# Fitting a minibinder to phosphopantetheine adenylyltransferase

The target is a bacterial phosphopantetheine adenylyltransferase, an enzyme of coenzyme A biosynthesis: MMKIAVYPGSFDPVSNGHLDIIKRAARIFDIVYVLVSVNPQKNYVFTTAERKELLEEATKEFENVIVEAYQGLVLEFAKEKNASVIIRGVRNVLDYQNEITLFQFNYSIDRSIDTFVLFPSTNNLFLSSSGIKELVMFGKDIKEFVPEPLAERIENIIRERCKKPEMK

The starting design is an 81-residue minibinder: SRPKLTEEEMYRLFREALEAGDAVEAAKALIRYYRDNNLTAEELYEVVKEVKRRLSDNPELFRKVKEIVAGKMGEELGDDQ

The site includes a target helix bearing N98, T101, L102, F105 and I109, a neighboring stretch from G72 to K79, and a polar region around S10, N39, K42, R88 and R91. The binder faces it with helix 3, the loop just before it, and helix 4, which runs almost to the C-terminus.

Every structure and binding outcome here comes from computation, not experiment. Each step mutates the best design so far, called the reference, and is compared with it.

## The far end of helix 4

Step 1 evaluates M73L + D80N, and the predicted effect on binding is favorable. The binder's L73 rests against the target's L102 and F105, as methionine did. Binder N80 keeps its backbone hydrogen bond to target R91 but loses the aspartate's bonds to S130, and binder Q81 lets go of target H18. These contacts don't explain the gain, and neither mutation can take the credit alone. Both enter the reference.

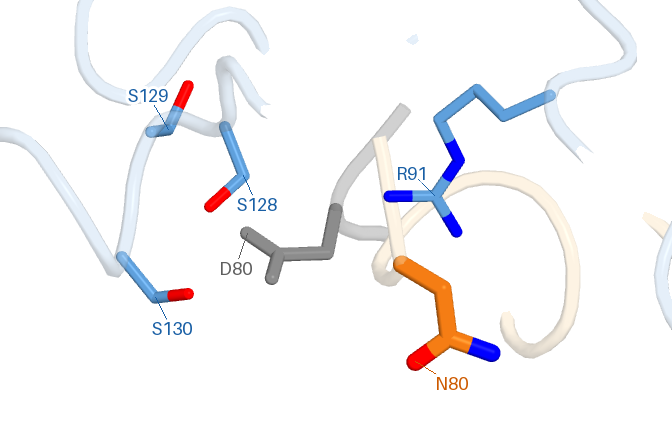
D80N near target R91 and S128 to S130, with the old side chain in gray, the new one in orange and target residues in blue. In every panel, a dashed line is a polar contact in that particular model; some don't hold up in repeat predictions, and the text doesn't count them.

Step 2, G74E + L77E, greatly weakens predicted affinity. In the reference, the backbone of binder G74 hydrogen-bonds to target R88, and binder L77 lies against target N98 and L102. The variant cannot be placed reliably on the target, so there are no new contacts to read. A glutamate may crowd the space that glycine left open, or a charge may sit poorly where leucine was. The pair is dropped.

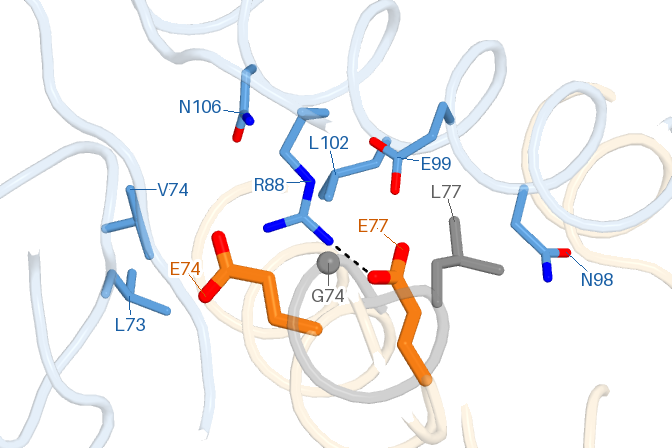
G74E + L77E, with target residues including R88, N98, E99 and L102.

## The flanks of the site

If E42Q + G71N is applied in step 3, binding is expected to go up. At the start of binder helix 3, E42 only grazed target T101, whereas Q42 hydrogen-bonds to it. On helix 4, G71 had no lasting contact, whereas N71 leans on target L73 and bonds to the backbone of V74. Neutral amides can both donate and accept hydrogen bonds, which plausibly suits these spots, though either mutation could account for the gain. Both are carried forward.

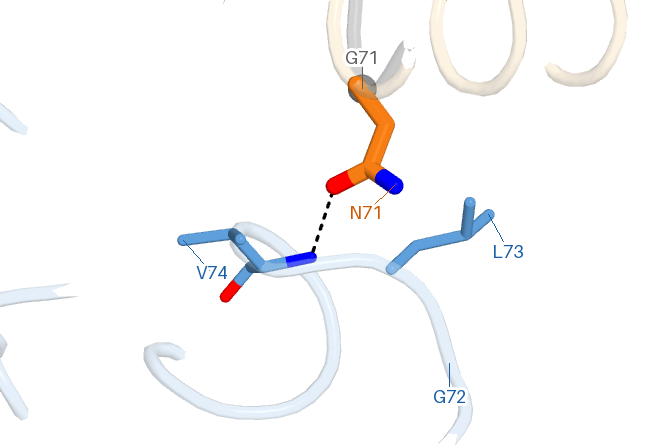
G71N beside target G72, L73 and V74.

## Around the target's T101 and F105

Step 4 tests A41M, and the predicted verdict is beneficial. Alanine in this binder loop touched target N98 and T101, and methionine reaches L102 as well. A longer, flexible nonpolar chain probably covers this face of the helix more fully. Meanwhile, binder L73 slips off target L102, binder L77 picks up target E99, and binder E75 no longer nestles against target K42. M41 joins the reference.

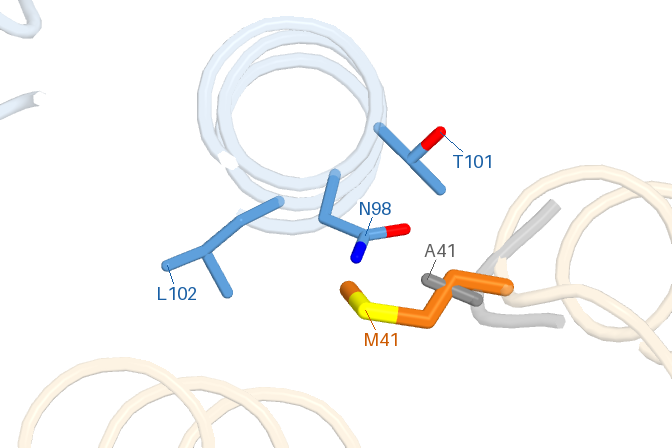
A41M alongside target N98, T101 and L102.

In step 5, the binder's L73F mutation compromises predicted affinity. Phenylalanine meets target F105 just as leucine does, and finds no new partner. The contacts don't show the cause, but a rigid ring may fit this space less comfortably than an aliphatic chain. Leucine stays.

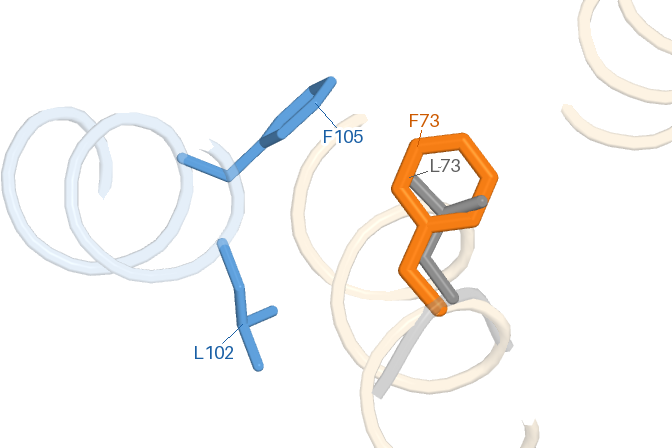
Binder L73F near target L102 and F105.

Step 6 evaluates Y45F + G78D, and the computed call is neutral. On binder helix 3, F45 keeps the tyrosine's contacts with target Q104 and F105. On helix 4, G78 only brushed target R88, while D78 forms a salt bridge with it and touches G9. However, binder G74 loses its own bond to R88, binder L77 replaces M41 against target L102, and binder E75 fits less closely against target N39. Gains and losses may cancel, and the reference stands.

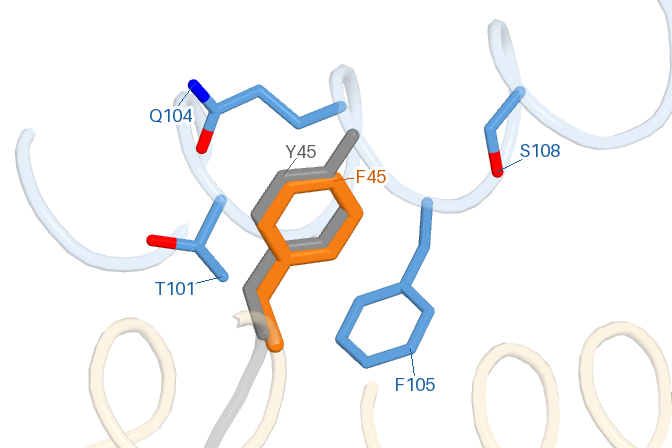
Y45F with target T101, Q104, F105 and S108.

Step 7, binder L73A, sharply weakens predicted affinity. Leucine sat against target F105, but alanine holds no steady contact with the target. Binder M41 and L44 now touch F105 and binder Y45 reaches target T101, without making up the loss. Together with the phenylalanine result, this suggests that position 73 needs a medium-sized aliphatic chain. L73 is retained.

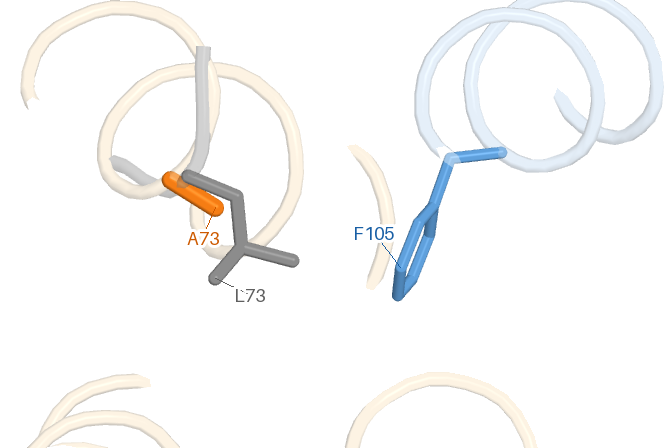
Binder L73A opposite target F105.

## Polar contacts along helices 3 and 4

If G78D is applied alone in step 8, binding is predicted to stay flat. The binder's aspartate again pairs with target R88 and touches G9, and binder G74 again loses its backbone bond to R88. Binder L77 takes over target L102 from M41, and binder N71 adds a bond to the backbone of target G72. The salt bridge seems to replace one interaction with R88 by another, so the mutation is not kept.

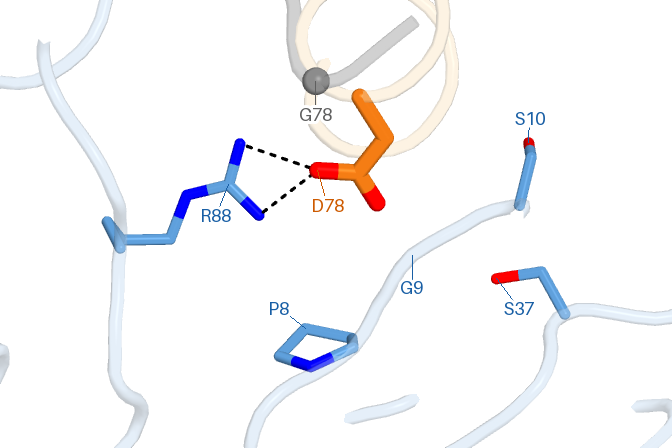
G78D among target P8, G9, S10, S37 and R88.

Step 9 tests Q42A + E67I, and the predicted verdict is strongly detrimental. Binder A42 can no longer hydrogen-bond to target T101 and hardly reaches it. On helix 4, I67 keeps the glutamate's contacts with target L73, L75 and I109. It escapes the like charge of target E76, but also loses a hydrogen bond to that residue's backbone. Either lost bond could matter, as could isoleucine's branched shape. Both mutations are discarded.

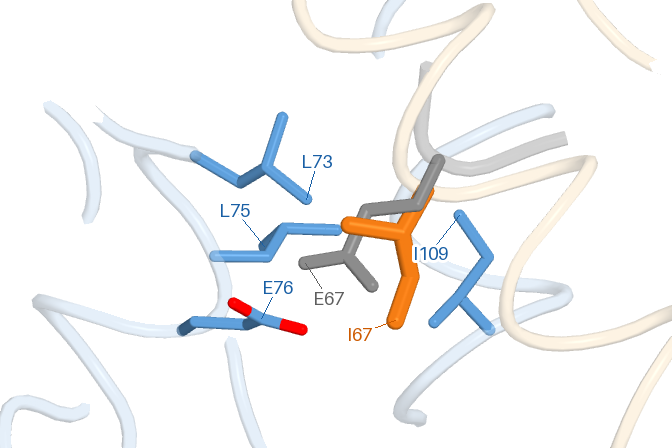
E67I facing target L73, L75, E76 and I109.

In step 10, K52R + G78D leaves modelled affinity about where it was. Position 52 on binder helix 3 has no lasting target contact as either lysine or arginine. D78 repeats its exchange, gaining target G9 and a salt bridge to R88 while binder G74 loses its bond to that arginine. The result matches G78D alone, and the reference is unchanged.

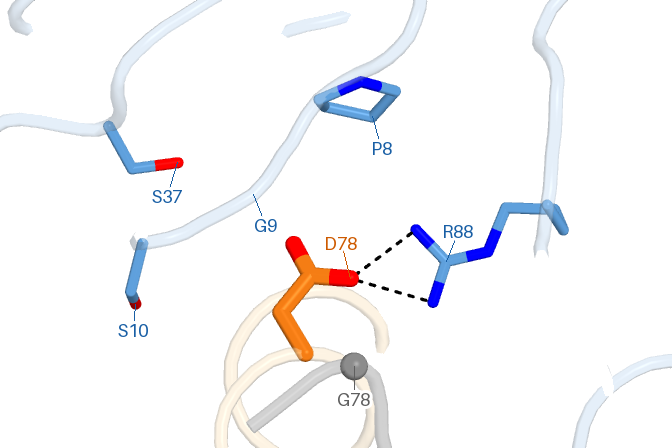
G78D with target G9, R88 and nearby residues.

Step 11 evaluates E67A + E75Q, and the predicted effect is neutral. Binder A67 keeps only target I109, giving up L73, L75 and both the backbone bond and the like charge at E76. Binder Q75 still hydrogen-bonds to target N39 but loses the salt bridge to K42. Neither is adopted. Since the bond from position 67 can go with so little effect, suspicion in step 9 shifts toward losing Q42 or introducing isoleucine.

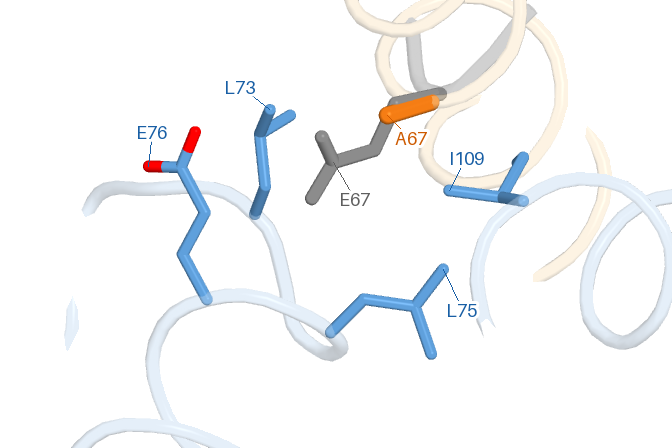
E67A opposite target L73, L75, E76 and I109.

Step 12, binder E76D, leaves predicted affinity essentially as is. Neither acid makes a steady target contact from this helix 4 position, so shortening the chain probably costs nothing. Next door, binder E75 settles closer against target K42, with no evident benefit. The reference keeps its glutamate.

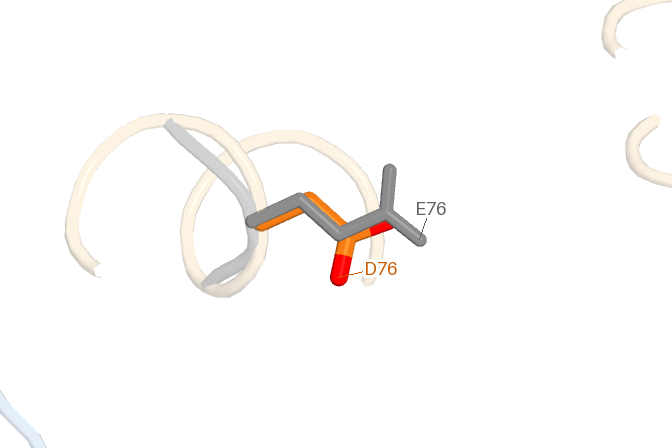
Binder E76D, with no target residue close enough to draw.

If E75Q is applied alone in step 13, binding is expected to stay level. The binder's glutamine preserves the hydrogen bond to target N39, while losing the snug fit against it and the salt bridge to K42. That charge pair appears to add little, perhaps because water competes for both partners. The mutation is set aside.

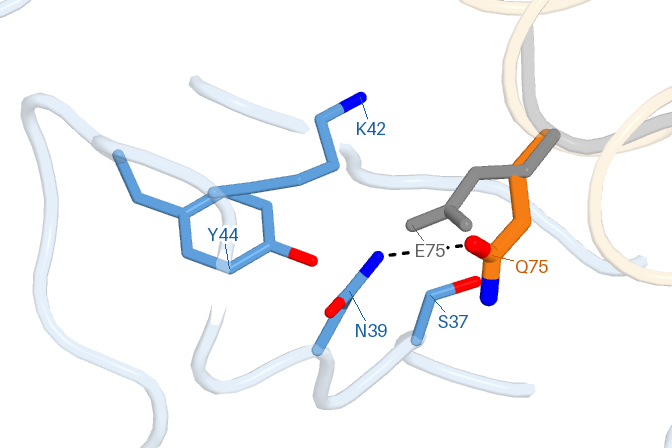
E75Q near target S37, N39, K42 and Y44.

## Side chain shape on helices 3 and 4

Step 14 tests Y45F + E75Q, and the computed verdict is inconsequential. Binder F45 lies against target Q104 and F105 like the tyrosine, and Q75 again keeps only its bond to target N39. Because E75Q is neutral alone, the hydroxyl of Y45 looks dispensable, with the ring likely doing the work. The reference stays the same.

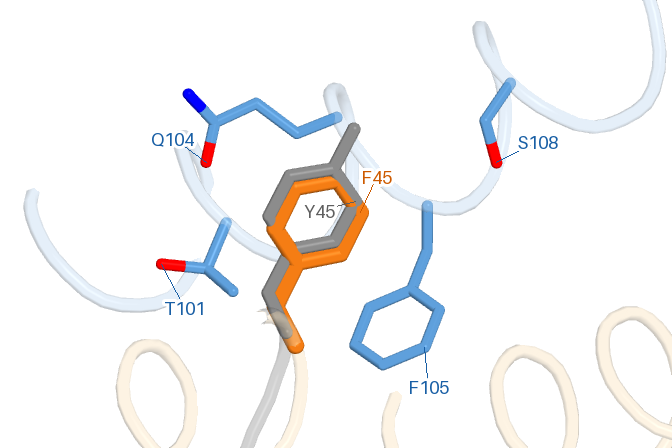
Y45F beside target Q104 and F105, with T101 and S108 nearby.

In step 15, M41Q + I68Y severely compromises predicted affinity. Binder Q41 still touches target N98 and T101, but no longer L102. On helix 4, Y68 meets target L73 as isoleucine did, while neighboring binder E67 loses target L75 and its bond to the E76 backbone. Similar contacts were lost harmlessly in other steps, so they hardly explain the drop. Polarity at 41 or bulk at 68 may be responsible, and neither mutation is kept.

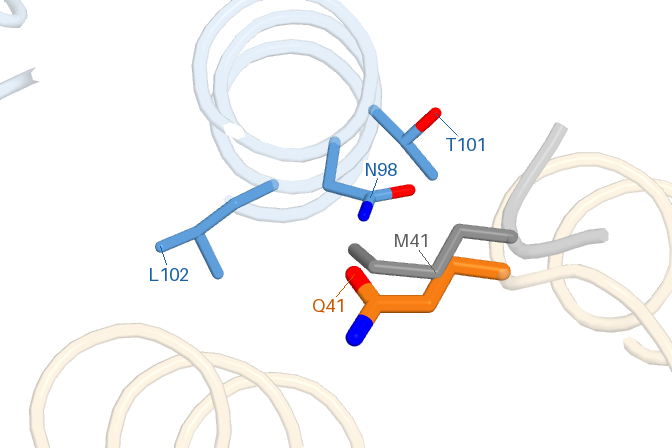
M41Q alongside target N98, T101 and L102.

Step 16 evaluates I68M + E75D, and the predicted call is neutral. Binder M68 maintains the contact with target L73. The shorter D75 fits less closely against target N39, yet keeps both the hydrogen bond to it and the salt bridge to K42. These conservative swaps appear to preserve the useful chemistry, and the reference holds.

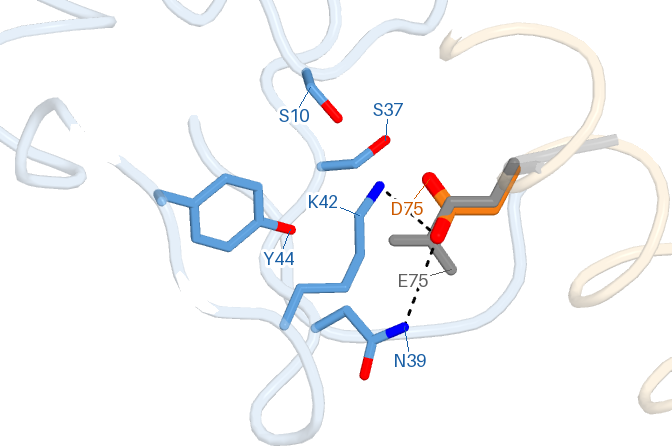
E75D with target N39 and K42, along with S10, S37 and Y44.

Step 17, E67Q + I68V, leaves expected affinity much as it is. Binder Q67 retains target L73 and I109 but loses L75 and the E76 backbone bond, a cost perhaps offset by removing the charge near E76. Binder V68 still reaches target L73. Added contacts from binder Y45 to target T101 and from binder N71 to the target G72 backbone bring no net gain, so the pair is not adopted.

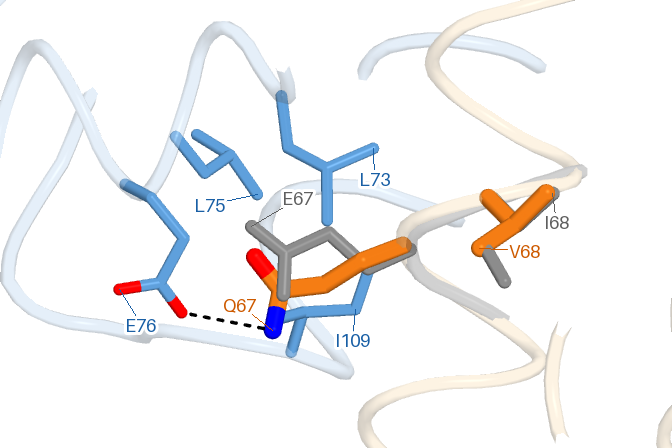
E67Q + I68V facing target L73, L75, E76 and I109.

## The whole interface

The best design overall is the reference from step 4, carrying A41M + E42Q + G71N + M73L + D80N. It is predicted to bind far better than the starting design, and its interface is modelled with confidence.

Its sequence is: SRPKLTEEEMYRLFREALEAGDAVEAAKALIRYYRDNNLTMQELYEVVKEVKRRLSDNPELFRKVKEIVANKLGEELGDNQ

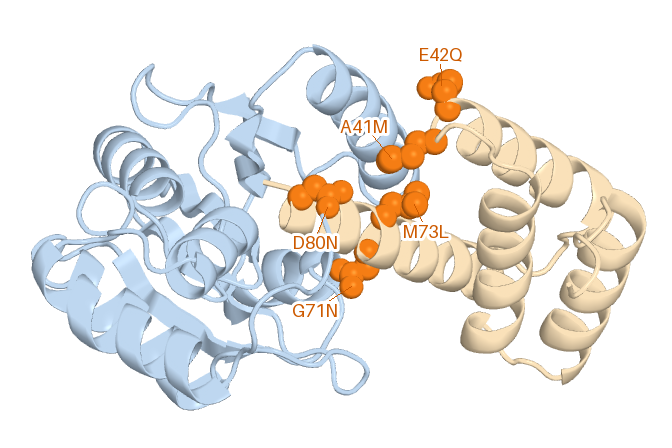
The final complex, with the target in pale blue, the binder in pale orange and side chains that differ from the start as orange spheres.

## What this target wants from a binder

The predictions favor nonpolar cover for the target helix from N98 to F105. Binder positions 45, 48, 69, 70 and 73 surround target F105, with leucine preferred at 73 over phenylalanine and especially alanine. Either tyrosine or phenylalanine serves at 45, and methionine at 41 extends the cover across target N98, T101 and L102.

On the flanks, they favor the amide pair of binder Q42 and N71, which bond to target T101 and the V74 backbone. Binder position 68 accepts isoleucine, methionine or valine against target L73. Position 67 tolerates glutamate, glutamine or alanine, and 75 accepts glutamate, aspartate or glutamine, each bonding to target N39. Adding a salt bridge to target R88 or removing the one to K42 makes little predicted difference.

Besides shrinking or enlarging binder L73, the changes to avoid are G74E + L77E, Q42A + E67I and M41Q + I68Y. Each pair carries a large predicted penalty, although none of those mutations is tested alone.